User: The target is holo-[acyl-carrier-protein] synthase from Micrococcales.

Target sequence: MIRGIGIDVVNIERFAETIRRTPALVGRLFTAKESEGLTARSLAARFAAKEALAKALGAPGGLAWHDAVIEGGRGEPPVIRLTGTCADRAAQLGATRWHVSLTHDEPVAQAVVILEG

Starting nanobody: QVQLVESGGGVVQPGRSLRLSCAASGSISNIRLMGWYRQAPGKQRELVASILIRSGGTNYADSVKGRFTISRDNSKNTMYLQMNSLKPEDTAVYYCYALKSDDEVTNVNPVELYWGQGTQVTVSS

Computed backbone of the complex, before any changes:
Amino acid sequence: MIRGIGIDVVNIERFAETIRRTPALVGRLFTAKESEGLTARSLAARFAAKEALAKALGAPGGLAWHDAVIEGGRGEPPVIRLTGTCADRAAQLGATRWHVSLTHDEPVAQAVVILEG
Amino acid sequence: QVQLVESGGGVVQPGRSLRLSCAASGSISNIRLMGWYRQAPGKQRELVASILIRSGGTNYADSVKGRFTISRDNSKNTMYLQMNSLKPEDTAVYYCYALKSDDEVTNVNPVELYWGQGTQVTVSS
Repeated sequence: MIRGIGIDVVNIERFAETIRRTPALVGRLFTAKESEGLTARSLAARFAAKEALAKALGAPGGLAWHDAVIEGGRGEPPVIRLTGTCADRAAQLGATRWHVSLTHDEPVAQAVVILEG
Repeated sequence: QVQLVESGGGVVQPGRSLRLSCAASGSISNIRLMGWYRQAPGKQRELVASILIRSGGTNYADSVKGRFTISRDNSKNTMYLQMNSLKPEDTAVYYCYALKSDDEVTNVNPVELYWGQGTQVTVSS
């Protein structure tokens, strides 16, 4: 049974300018391991995935950015690691599995997240 | 690996109360959430209430808000559902369930669900 679905689109150049103007935002949105060695394009895709996840979780208040860690998606299947606030909310929705897909096609990065259970 | 045993079901008149209990045993250290589902004849199981083990955060179906209260006794590993102002629409088999997971969950390491055997609640005049 589908427990949630979310999609998000991020303009890559706008995202790159945002993090250039406010470099501390990278650490606010991502763990150091999560962001290490990534281009602005890759970070935009992962941000889109975090936003899509939040929407699939019903956009509740109080979700922490670091409680959803995105891995892969650059020639590998993407993985979302949930902890804390995000794992708790997924459990409340009865979600036992989730699916994520990422894509880039200039000027945008897109992500979709489906929760099922 | 996790055993859940329900009790407290029965037959009651509309407007009366029942209290369901669910005792958890076995490998319970990684239980993230416990709760109740119910299933009426010819219907799919539906969420009634749940409680997060660490935070105590609760969640309720709209149809039971204000009438049902979920709680947990930390010392007894027992969860309760206080059902007040019962209606004929509340007639169902009530299942205790537990969601067990590590602190970190992924789309590769799925969570585990455990179910009790169910207890019948019948609300009729």

All structures and binding effects here are computed predictions, not measurements.

The first round makes L99I and V111H in the binder's CDR3, where L99 rests against target A91 and V111 against target T96. Would you keep this variant or drop it?

Reply: Keep it as the incumbent; predicted binding improves greatly. I99 still touches A91, while H111 contacts target A90, A91 and T96 and hydrogen-bonds to the A95 backbone. Binder N107 also trades a bond to the backbone of target P78 for one to W98. Histidine's wider reach may help, but neither mutation can take sole credit.

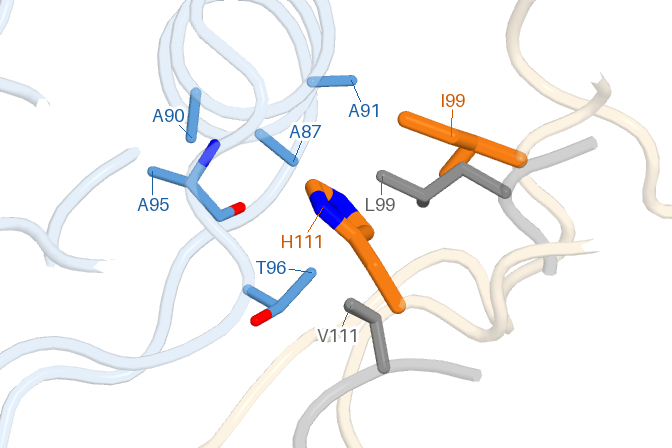
V111H and L99I, with old side chains gray, new ones orange, and target A87, A90, A91, A95 and T96 blue. Dashes in these pictures mark polar contacts in a single prediction; some don't hold up in repeat predictions, and the text doesn't count them.

User: Binder I99 touches target A91. How does I99T alter the interaction?

Reply: The predicted interaction is greatly diminished, and no reliable binding pose emerges. Threonine is smaller and more polar, so this spot probably needs a larger hydrophobic side chain.

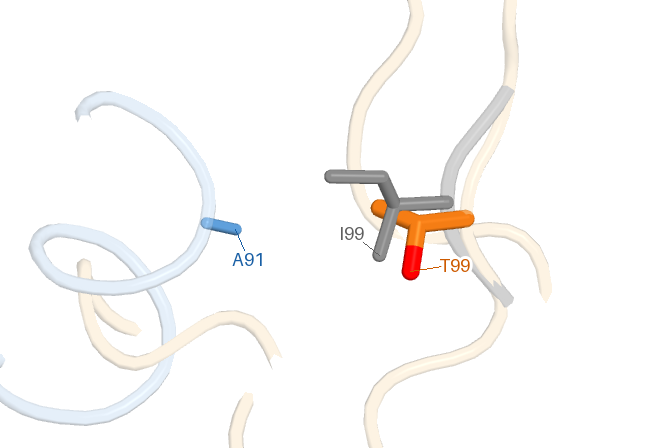
I99T laid onto the earlier pose, beside target A91.

User: Binder L52, in CDR2, lies against target D88 and Q92, and I99 against target A91. Would L52R with I99M mature affinity?

Reply: No, predicted affinity erodes sharply, and the binder cannot be placed with confidence. Either longer side chain might fit poorly against the target helix, but their effects cannot be separated.

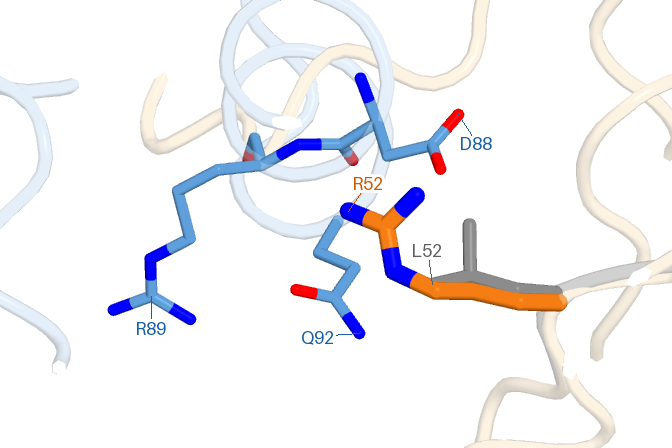
L52R laid onto the earlier pose, near target D88, R89 and Q92.

User: Binder V105 shares a backbone hydrogen bond with target L82 and leans on target W98. Is V105Y a stronger binder than the incumbent?

Reply: No, it is predicted to be far weaker, with no dependable pose. The bulky ring may not fit where the two backbones come so close.

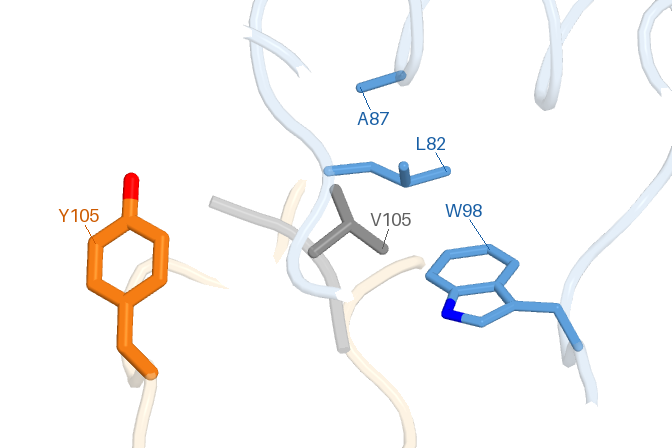
V105Y laid onto the earlier pose, near target L82, A87 and W98.

User: Binder T106 contacts target R81. Would you keep T106S or drop it?

Reply: Keep it; modelled binding improves. S106 retains the R81 contact, and neighbouring V105 regains packing against target L82. Losing a methyl group may let the loop settle more comfortably.

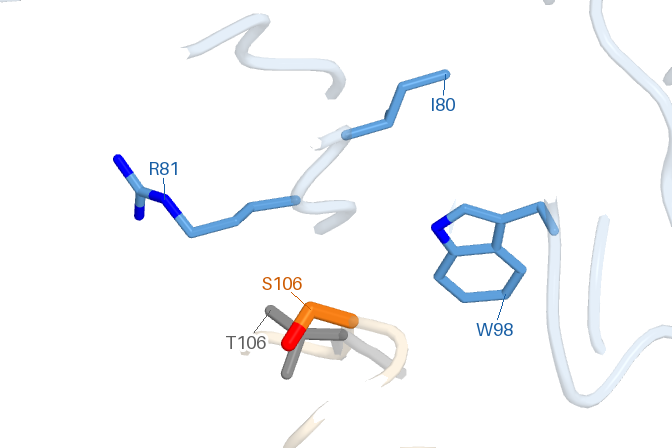
T106S with target I80, R81 and W98.

User: Binder R32, in CDR1, touches target A87 and forms a salt bridge with target D88. What does R32H do to the interaction?

Reply: It greatly diminishes the predicted interaction, leaving no trustworthy pose. Histidine is shorter and mostly neutral, so it probably cannot replace arginine's charge pairing.

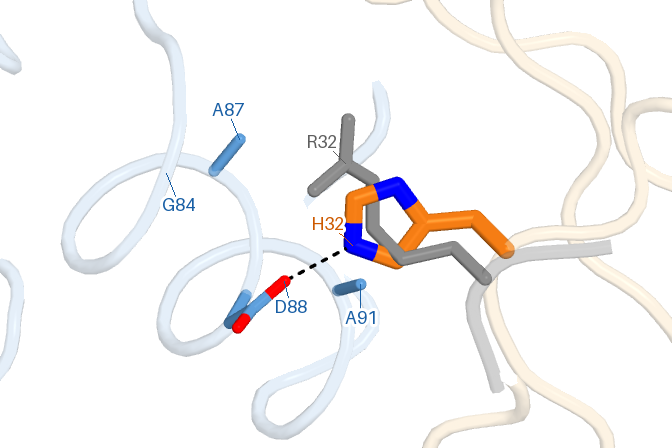
R32H with target G84, A87, D88 and A91.

User: Binder L52 sits against target D88 and Q92. Would L52T count as affinity-maturing?

Reply: No, computed affinity falls steeply. T52 touches the same residues, so the contacts alone don't explain the loss. Leucine may simply cover that surface better.

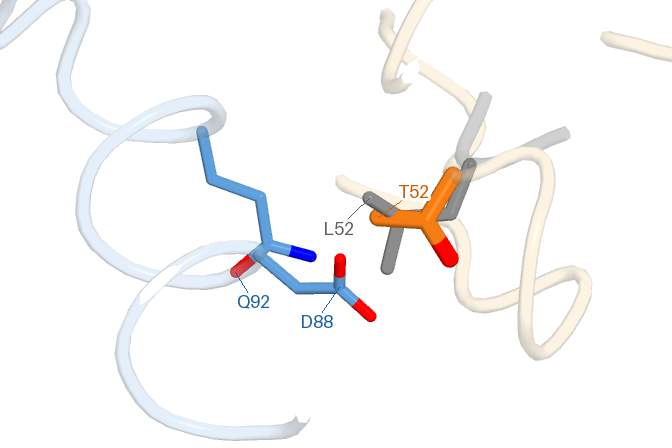
L52T with target D88 and Q92.

User: Binder H111 touches target A90, A91 and T96 and bonds to the A95 backbone. Does H111A bind more strongly than the incumbent?

Reply: Yes, it is predicted to be stronger and becomes the incumbent. A111 retains only T96 among those partners but gains a backbone-to-backbone hydrogen bond with it, while binder V105 loses its packing against target L82. Both histidine and alanine bond to the target backbone here, which may matter more than bulk.

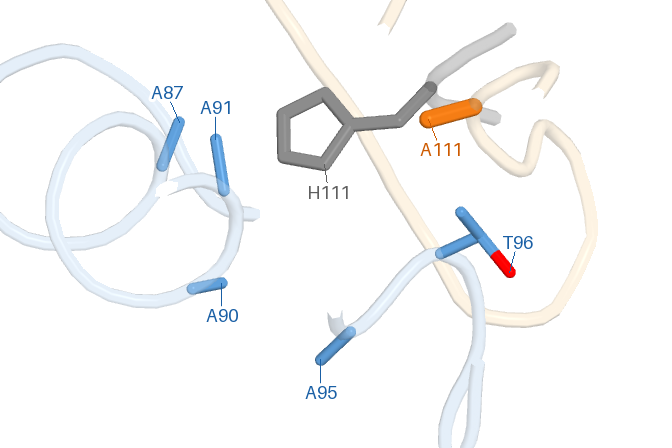
H111A with target A87, A90, A91, A95 and T96.

User: Binder L33, in CDR1, rests on target A91 and Q92. Keep L33A or drop it?

Reply: Keep it; predicted binding improves. A33 touches only A91, but binder Y37 and Y97 gain hydrogen bonds to the backbones of target L93 and Q92, respectively, and binder S50 now meets Q92. The smaller side chain probably lets the helix approach more closely.

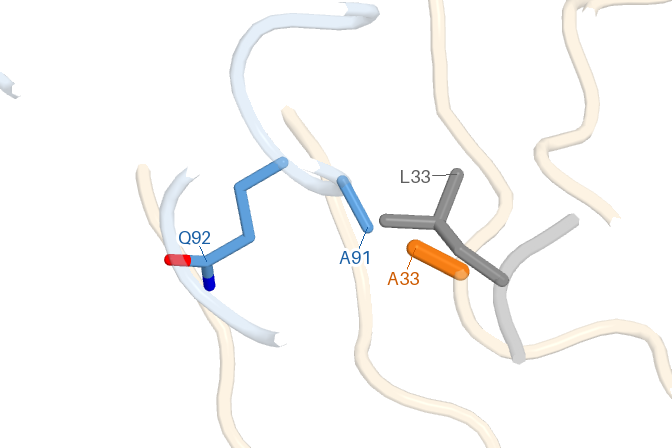
L33A with target A91 and Q92.

User: Binder L52 contacts target D88 and Q92, and binder N107 bonds to the backbone of target W98. How does L52G with N107S alter the interaction?

Reply: The modelled interaction is diminished. G52 only grazes target Q92, and S107 merely brushes target V79, R97 and W98. Binder A33, S50 and G57 make new contacts with Q92, apparently without compensating. The lost packing, the lost hydrogen bond or both could be responsible.

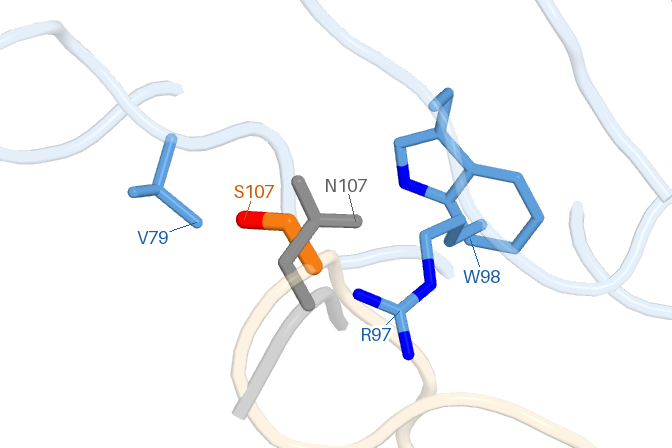
N107S with target V79, R97 and W98.

User: Binder S50, in CDR2, touches target Q92. Would S50R mature affinity?

Reply: No, expected affinity erodes badly, and the pose becomes uncertain. There is probably too little room for arginine beside the helix.

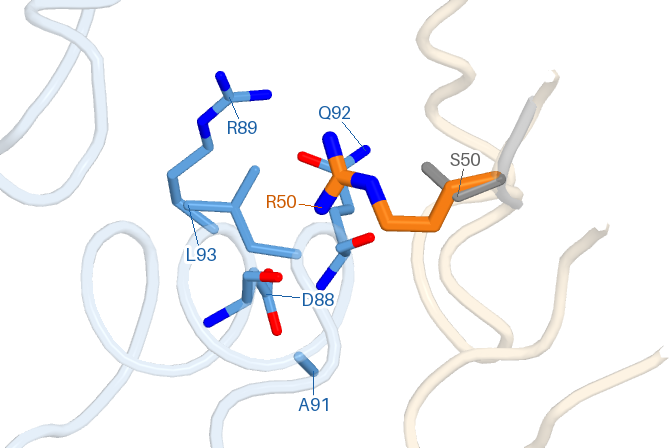
S50R laid onto the earlier pose, near target D88, R89, A91, Q92 and L93.

User: Binder V105 still bonds to the backbone of target L82 and touches target W98. Is V105P stronger than the incumbent?

Reply: No, it is predicted to be weaker. P105 preserves both contacts and adds target A87, but binder E104 loses a salt bridge with target R81. The rigid ring may shift the neighbouring part of the loop.

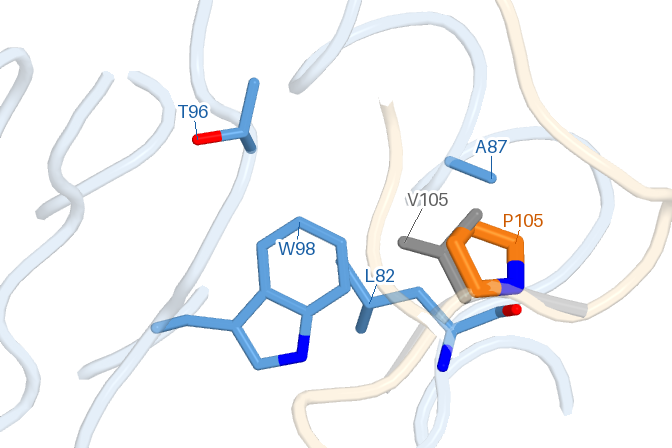
V105P with target L82, A87, T96 and W98.

User: Binder D103, in CDR3, only skims target L82, T83, G84 and A87. Would you keep D103N?

Reply: Either way; predicted binding hardly shifts, so the incumbent stays. N103 is just as peripheral, suggesting that this charge contributes little.

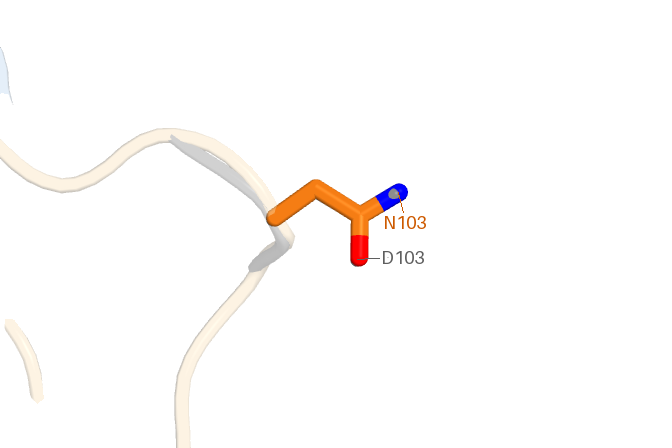
D103N, with no target residue close enough to draw.

User: Binder R32 now lies against target A87 and A91 while forming its salt bridge with D88. How does R32Q change the interaction?

Reply: The predicted interaction is much diminished. Q32 hydrogen-bonds to D88 and the A87 backbone and still touches A91. Binder N107 also switches from the backbone of target W98 to those of P78 and I80. Neutral hydrogen bonds seem a poor substitute for the salt bridge.

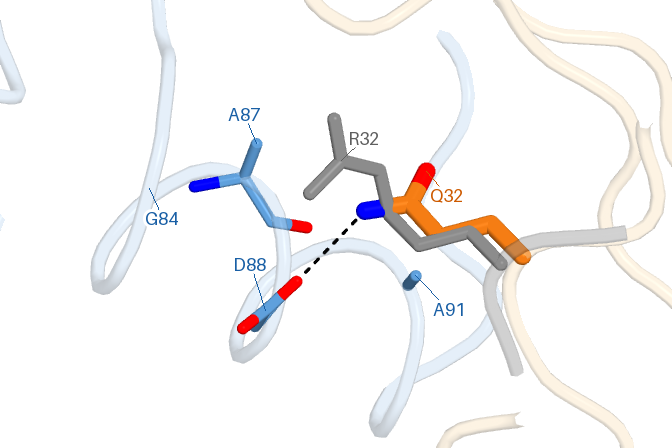
R32Q with target G84, A87, D88 and A91.

User: Binder R32 has those same contacts, while binder E104 touches target T83 and forms a salt bridge with target R81. Would R32H with E104H be affinity-maturing?

Reply: No, computed affinity drops sharply. Both histidines preserve the packing, and H32 hydrogen-bonds to target D88, but both salt bridges vanish. R32H already fares badly alone, so the cost of E104H is unclear.

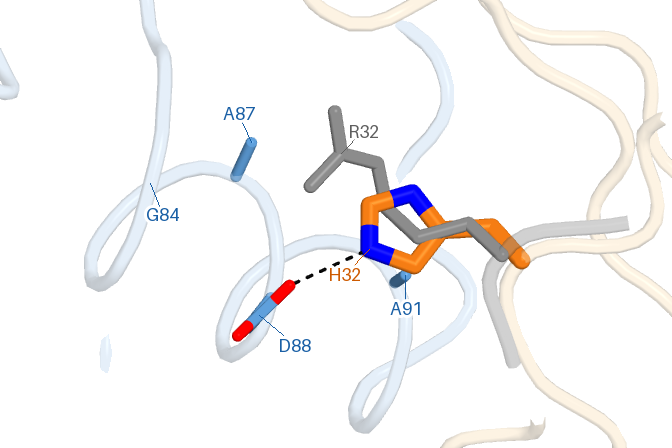
R32H with target G84, A87, D88 and A91.

User: Binder S50 lies against target Q92. Is S50L a stronger binder than the incumbent?

Reply: No, it is modelled as far weaker. L50 still touches Q92, but binder A33 loses target A91, and binder Y37 and Y97 lose their bonds to the target backbone. As with arginine, extra bulk probably holds the helix away.

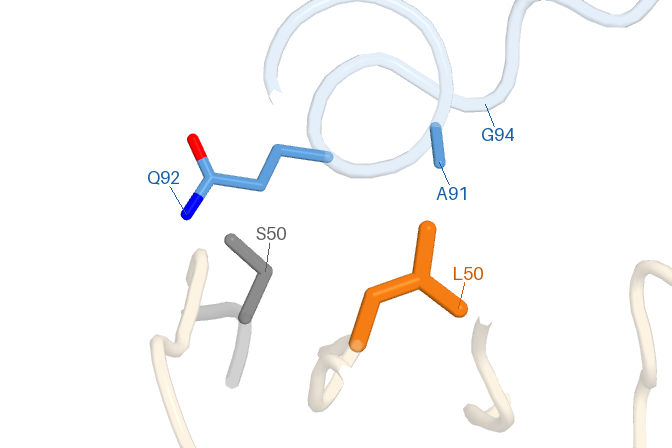
S50L with target A91, Q92 and G94.

User: Which design is best overall?

Reply: The incumbent carrying L33A, L99I, T106S and V111A, the last reached by way of histidine. It is predicted to bind far better than the starting nanobody, with a confidently modelled interface.

Final sequence: QVQLVESGGGVVQPGRSLRLSCAASGSISNIRAMGWYRQAPGKQRELVASILIRSGGTNYADSVKGRFTISRDNSKNTMYLQMNSLKPEDTAVYYCYAIKSDDEVSNVNPAELYWGQGTQVTVSS

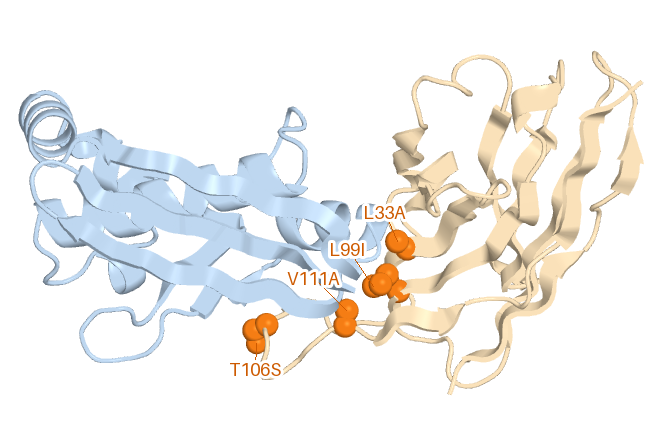
The final complex, with the target pale blue, the binder pale orange and side chains that differ from the start as orange spheres.

User: What does this target want from a binder?

Reply: The predictions favor a close fit to the target helix from A87 to L93. On the binder, that means arginine at 32 to pair with target D88, hydrophobic leucine at 52 and isoleucine at 99, and small residues at 33 and 50, which appear to let Y37 and Y97 reach the helix backbone.

They also favor a CDR3 that hydrogen-bonds to the backbone of the target's strands: binder V105 to target L82, N107 to target W98, and a small A111 to target T96. Binder S106 and the acidic E104 meet target R81, though the value of that salt bridge is never isolated.

They argue against a neutral residue at binder position 32, bulk at 50, threonine at 52 or 99, and tyrosine or proline at 105.